Mutating a nanobody against the heme-degrading monooxygenase HmoA

The target, HmoA from Actinomycetes, had the sequence: MGGSGKARVVFLIRIPRERTDEFLRAYDRIRYQVAEGVPGHLVDQVCRSATDPEQWLITSEWSSLAHFEAWERSSDHRELVKPMRECMTEARSLRFAVHEQTSARDRTPARAGAAERSDE

The starting nanobody, numbered sequentially along its chain, was: QVQLVESGGGSVQAGGSLRLSCAASGSIKILEVLGWFRQAPGKEREGVAALSIYDGTTYYADSVKGRFTVSLDNAKNTVYLQMNSLKPEDTALYYCAAAWTDGGDQLDPKNYDYWGQGTQVTVSA

The site combined a helical stretch of the target, bearing Glu72, Arg73, Arg78, Lys82 and Arg85, with Met88 in a loop and a strand running from Thr89 to Ser93. The nanobody's CDR1 and CDR2 met the strand, while CDR3 lay against the helical part. All structures and binding changes described here were computed, and none was measured in the laboratory. Each candidate was made from, and compared with, the best design up to that point, called the parent.

The first candidate, K110R/D113R, altered two CDR3 residues: Lys110 grazed the target's Arg78, and Asp113 formed a salt bridge with it. The result was a large predicted loss, and the complex could not be modelled reliably. Replacing the acid with arginine probably turned attraction to Arg78 into repulsion.

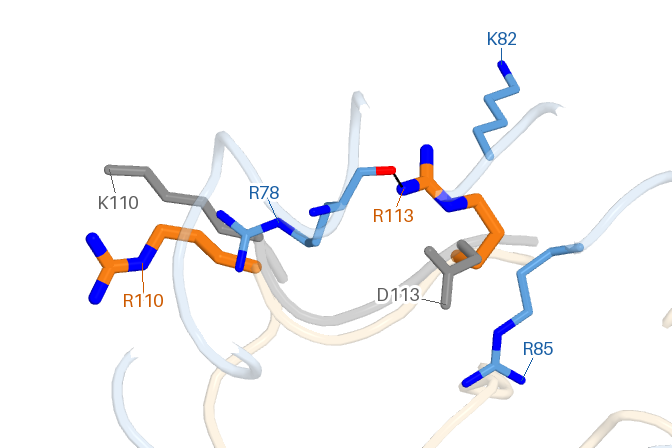
K110R/D113R near target Arg78, Lys82 and Arg85, with old side chains gray, new ones orange and target residues blue. Here and below, any dashes link polar atoms that lie close in one sampled model; the discussion ignores those that don't recur across predictions.

In I30K/Y114F, the original Ile30 of CDR1 rested against the target's Met88, Thr89 and Glu90, whereas Tyr114 of CDR3 had no lasting contact. Predicted affinity fell sharply. The binding geometry became uncertain, perhaps because a long, charged lysine fitted poorly where a compact, branched residue had been.

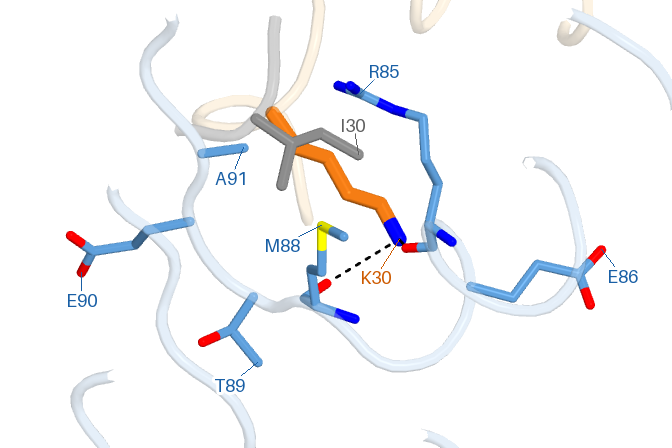
I30K near target Met88, Thr89 and Glu90.

K29W/W100E replaced Lys29 in CDR1, which lay along the target's Glu90 and shared a backbone hydrogen bond with Ala91, and Trp100 in CDR3, which covered target Val81 and Arg85. This was a much poorer predicted binder, with no dependable placement. Losing either the broad tryptophan ring or the positive charge beside Glu90 could have been responsible.

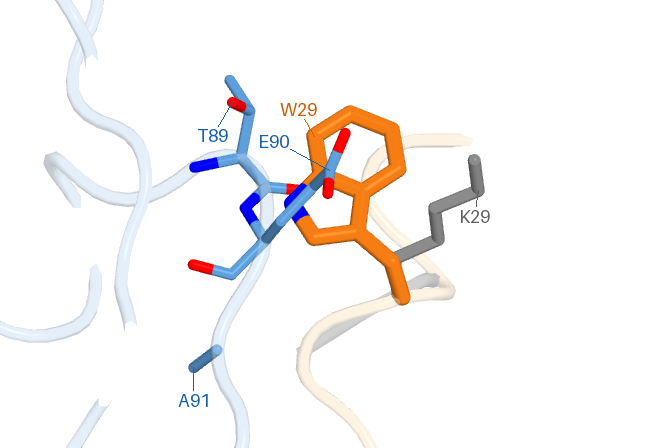
K29W, laid onto the parent's pose, near target Thr89, Glu90 and Ala91.

K29L/T101R/D113W changed Lys29 and Asp113 together with Thr101, a CDR3 residue hydrogen-bonded to the target's Glu72. The modelled interface deteriorated severely and no clear arrangement emerged. The Arg78 salt bridge was no longer possible, and an added arginine may have been unwelcome on this already basic surface.

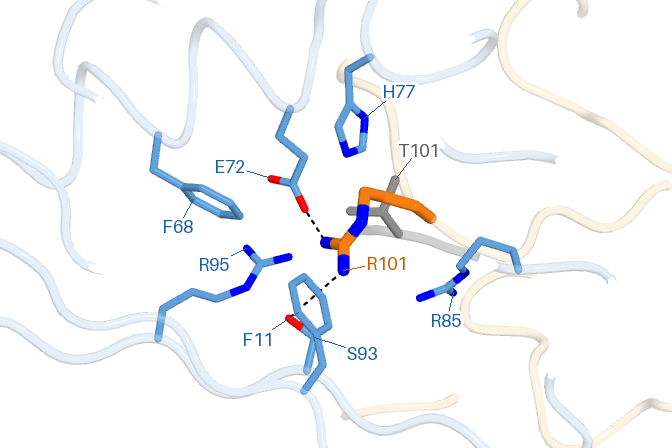
T101R near target Glu72, His77, Arg85 and Arg95.

Y54E/Y114W paired another change at Tyr114 with one at Tyr54 in CDR2, which leaned on the target's Arg92 and hydrogen-bonded to the backbone of Ala91. The pair was expected to reduce affinity, and the nanobody's position was unresolved. Although glutamate complements arginine in charge, it may have been too small to replace the ring's contact surface.

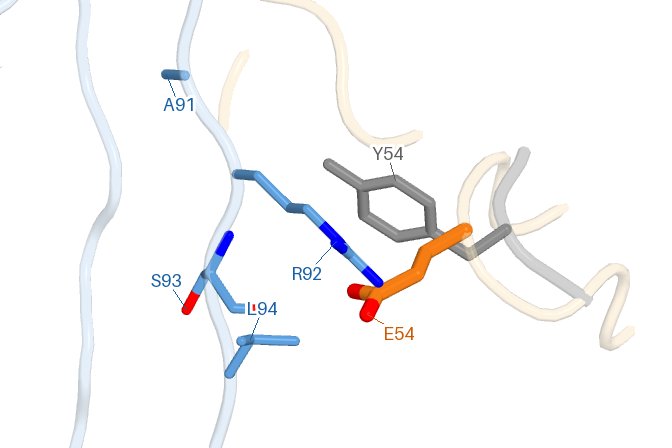
Y54E near target Ala91, Arg92 and Ser93.

T101S/D113G/Y114F trimmed three CDR3 side chains, including the partners of target Glu72 and Arg78. A large predicted loss followed, without a trustworthy structure. Since the other two mutations were conservative, the likeliest cause was Gly113, which could form no salt bridge and might have loosened the loop.

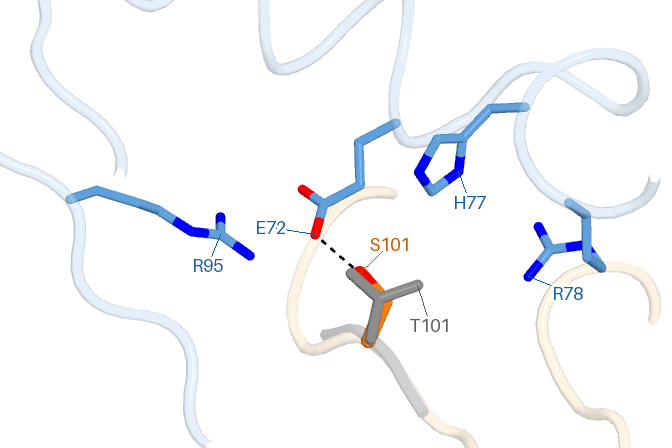
T101S near target Glu72, His77 and Arg78.

K29I/D113E put a branched hydrophobic residue beside the target's Glu90 and lengthened the acid facing Arg78. Predicted affinity dropped steeply, leaving the binding mode undefined. Keeping a negative charge at 113 was thus insufficient here: aspartate's shorter reach may have mattered, or isoleucine may have suited the strand poorly.

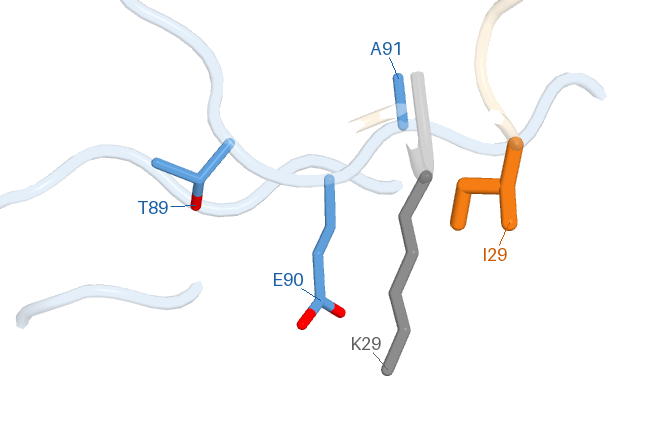
K29I near target Thr89, Glu90 and Ala91.

Y54R/G103A replaced the tyrosine on target Arg92 and a CDR3 glycine that only brushed Glu72 and Arg73. The modelled interface improved, and this candidate became the parent. Ala103 now sat against both Glu72 and Arg73, suggesting that its methyl group filled a small gap. Arg54 lost the tyrosine's contacts and approached the target's like-charged Arg95, so its contacts offered no explanation for the gain.

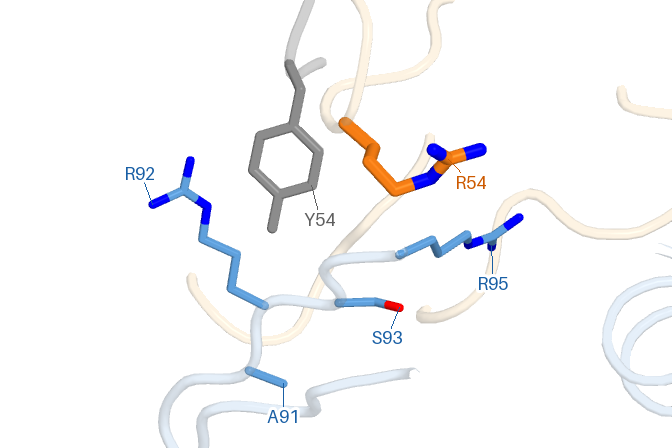
Y54R near target Ala91, Arg92, Ser93 and Arg95.

K29N/G104R altered the lysine on target Glu90 and CDR3's Gly104, which lightly touched Arg73. These mutations were expected to reduce affinity greatly, and no convincing complex was obtained. Arg104 may have crowded and repelled Arg73, while asparagine lacked lysine's length and charge.

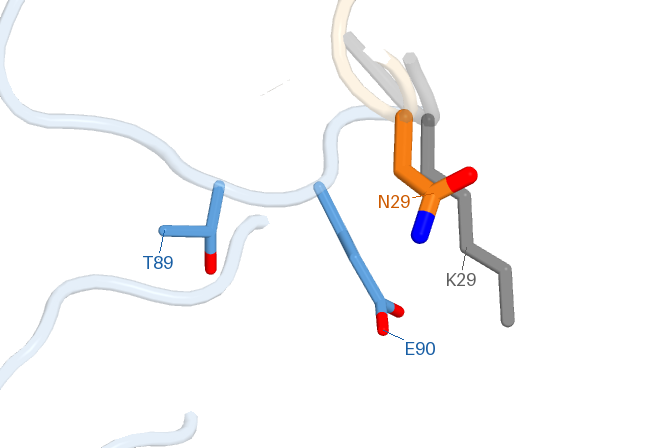
K29N near target Thr89 and Glu90.

T101K/A103Y/D113W changed Thr101, by now only marginally in contact with target Glu72 and Arg78, along with the closely seated Ala103 and the salt-bridging Asp113. It was a far poorer predicted binder whose orientation could not be established. Plausibly, tyrosine overfilled the space at 103, while the other two mutations made CDR3 too positive for Arg78.

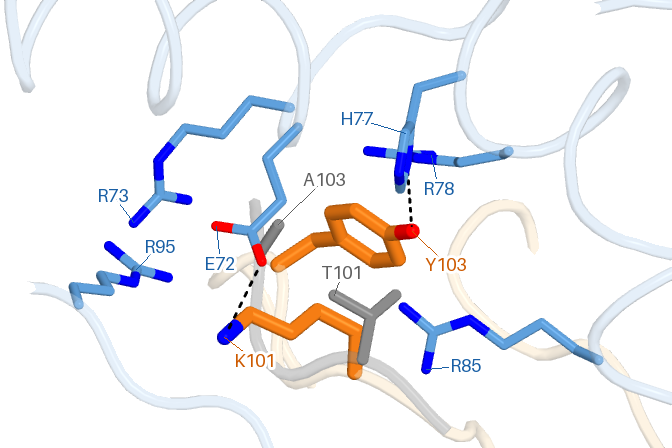
T101K and A103Y near target Glu72, Arg73 and Arg78.

T101D/D102S/N111Y also centred on CDR3. Besides Thr101, it replaced Asp102, which lay near the target's like-charged Glu72, and Asn111, whose backbone hydrogen-bonded to Arg78. Predicted affinity rose, and all three mutations were carried forward. Asp101 formed a salt bridge with Arg78, although it also pressed against Glu72, and Ser102 just reached target Arg95. Tyr111 kept the backbone bond and laid its side chain against Arg73. Elsewhere, the binder's Arg54 shifted from Arg95 onto Arg92, its Glu32 was no longer close to Glu72, and Trp100 left Val81. Better charge pairing and wider coverage of Arg73 were likely contributors, but their shares could not be separated.

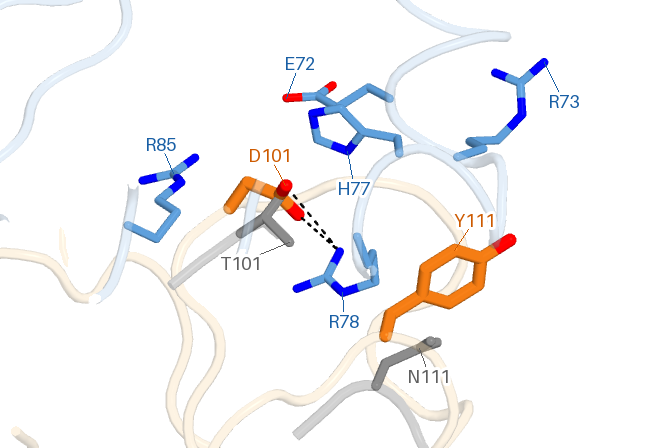
T101D and N111Y near target Glu72, Arg73 and Arg78.

I30T/Y112K changed Ile30, then nestled against target Met88 through Ala91, and CDR3's Tyr112, which had no persistent contact. The outcome was a predicted gain, making this the new parent. Thr30 touched the same residues as isoleucine, and Lys112 stayed clear of the target, so the contacts did not account for the improvement. Threonine's similarly branched shape may explain why the fit was preserved.

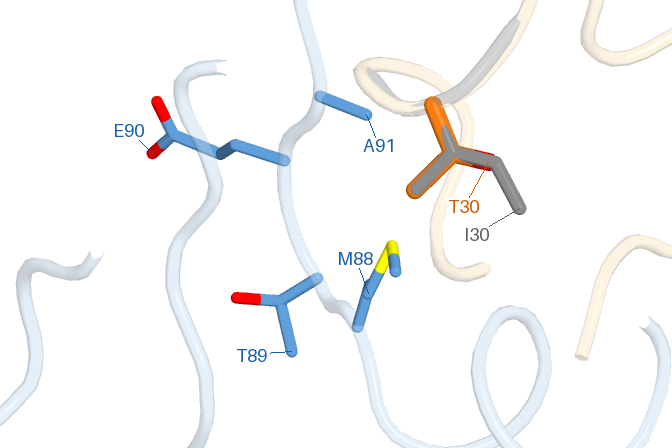
I30T near target Met88, Thr89, Glu90 and Ala91.

K29W/Y111Q replaced the lysine at the target strand and Tyr111, which in this parent both lay against Arg73 and hydrogen-bonded to its backbone. The modelled interface deteriorated markedly, and the nanobody had no settled position. Glutamine probably covered Arg73 less well than a ring, although tryptophan at 29 had also featured in an earlier loss.

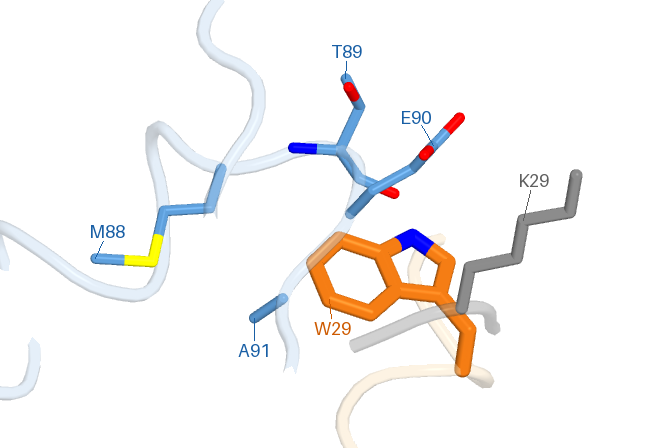
K29W near target Met88, Thr89, Glu90 and Ala91.

A103G/Y111V shrank both of the residues resting on the target's Arg73. Predicted affinity fell substantially. Gly103 made only glancing contact with Glu72 and Arg73, and Val111 retained the backbone bond to Arg78 but none of tyrosine's interactions with Arg73. This suggested that covering Arg73 mattered, without showing which position mattered more.

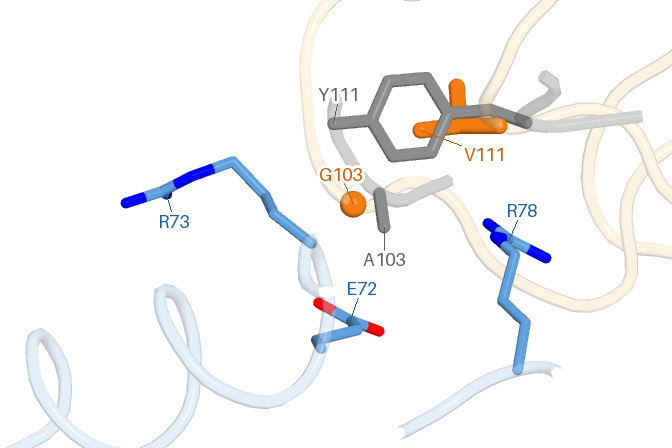
A103G and Y111V near target Glu72, Arg73 and Arg78.

K29F/T30K changed the neighbouring CDR1 residues that lay along target Met88 through Ala91. The candidate showed a predicted loss. Phe29 preserved the Glu90 contact and the backbone bond to Ala91. Lys30 hydrogen-bonded to the backbones of Arg85 and Met88 and still touched Met88 and Glu90, but no longer rested on Thr89 or Ala91. The new bonds may not have compensated for a looser fit to the strand or for the charge removed at 29.

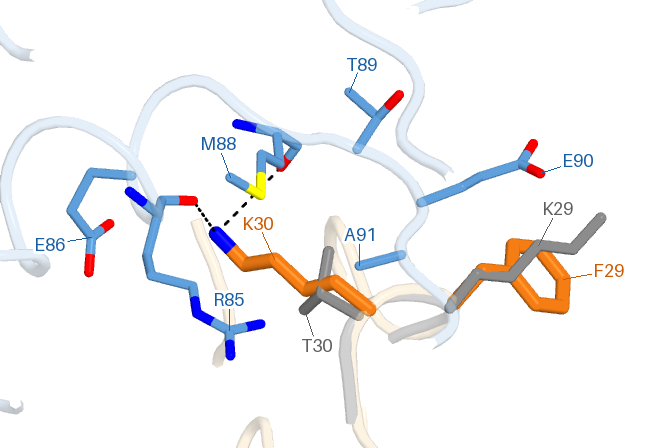
K29F and T30K near target Arg85, Met88, Glu90 and Ala91.

S27A/K29R combined a change at Ser27, a CDR1 residue skimming target Met88 and Thr89, with another at the lysine beside Glu90. Predicted affinity was essentially unchanged, and the parent was retained. Ala27 remained peripheral, while Arg29 kept lysine's contacts and added a salt bridge to Glu90. A long, basic residue therefore seemed acceptable here, although the salt bridge brought no evident net benefit.

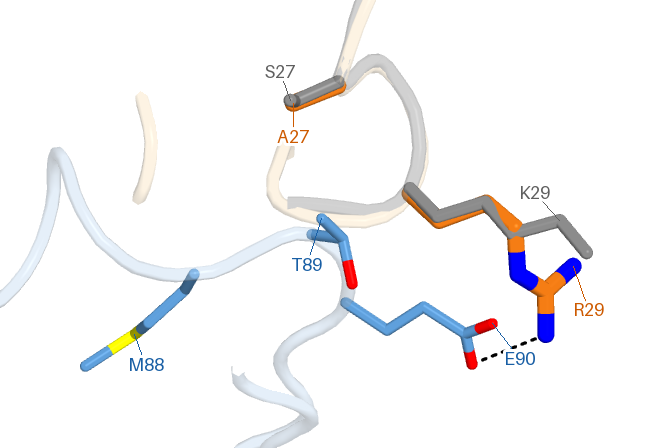
S27A and K29R near target Met88, Thr89 and Glu90.

The best design overall carried I30T/Y54R/T101D/D102S/G103A/N111Y/Y112K. It was a much better predicted binder than the starting nanobody, and its interface was modelled with confidence.

Its sequence was: QVQLVESGGGSVQAGGSLRLSCAASGSIKTLEVLGWFRQAPGKEREGVAALSIRDGTTYYADSVKGRFTVSLDNAKNTVYLQMNSLKPEDTALYYCAAAWDSAGDQLDPKYKDYWGQGTQVTVSA

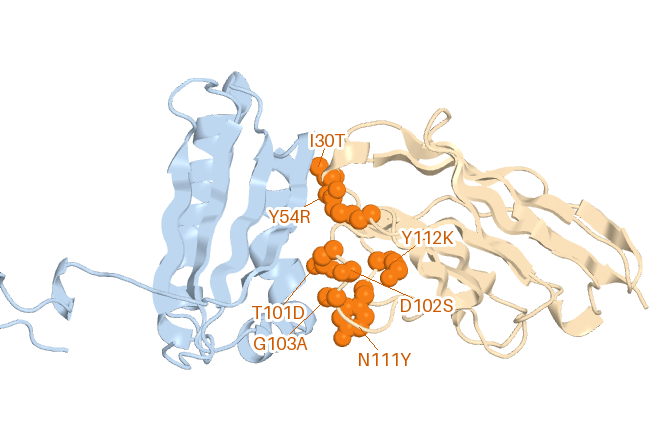
The final complex, with the target pale blue, the nanobody pale orange and the mutated side chains shown as orange spheres.

Because no mutation was tested alone, the preferences of individual positions remained inferences. On the helical part of the target, the predictions favored aspartates at binder positions 101 and 113 to pair with Arg78, a small alanine at 103 against Glu72 and Arg73, and tyrosine at 111 to cover Arg73. Trp100 lay across the target's Lys82 and Arg85. Along the strand, they favored lysine or arginine at 29, beside Glu90 and bonded through its backbone to Ala91, and a compact, branched residue such as threonine at 30. Arg54 was accommodated against the target's Arg92 despite their like charges, but was not shown to be beneficial itself.

The predictions argued against replacing Asp113, even with glutamate, or exchanging Trp100 for an acid. They also disfavored uncharged residues at 29, lysine at 30, basic residues at 101 or 104, a bulky ring at 103, and giving up the tyrosine at 111. Overall, they favored a binder that lay closely along the target's strand, offered short acidic side chains to Arg78 and covered Arg73 without crowding it.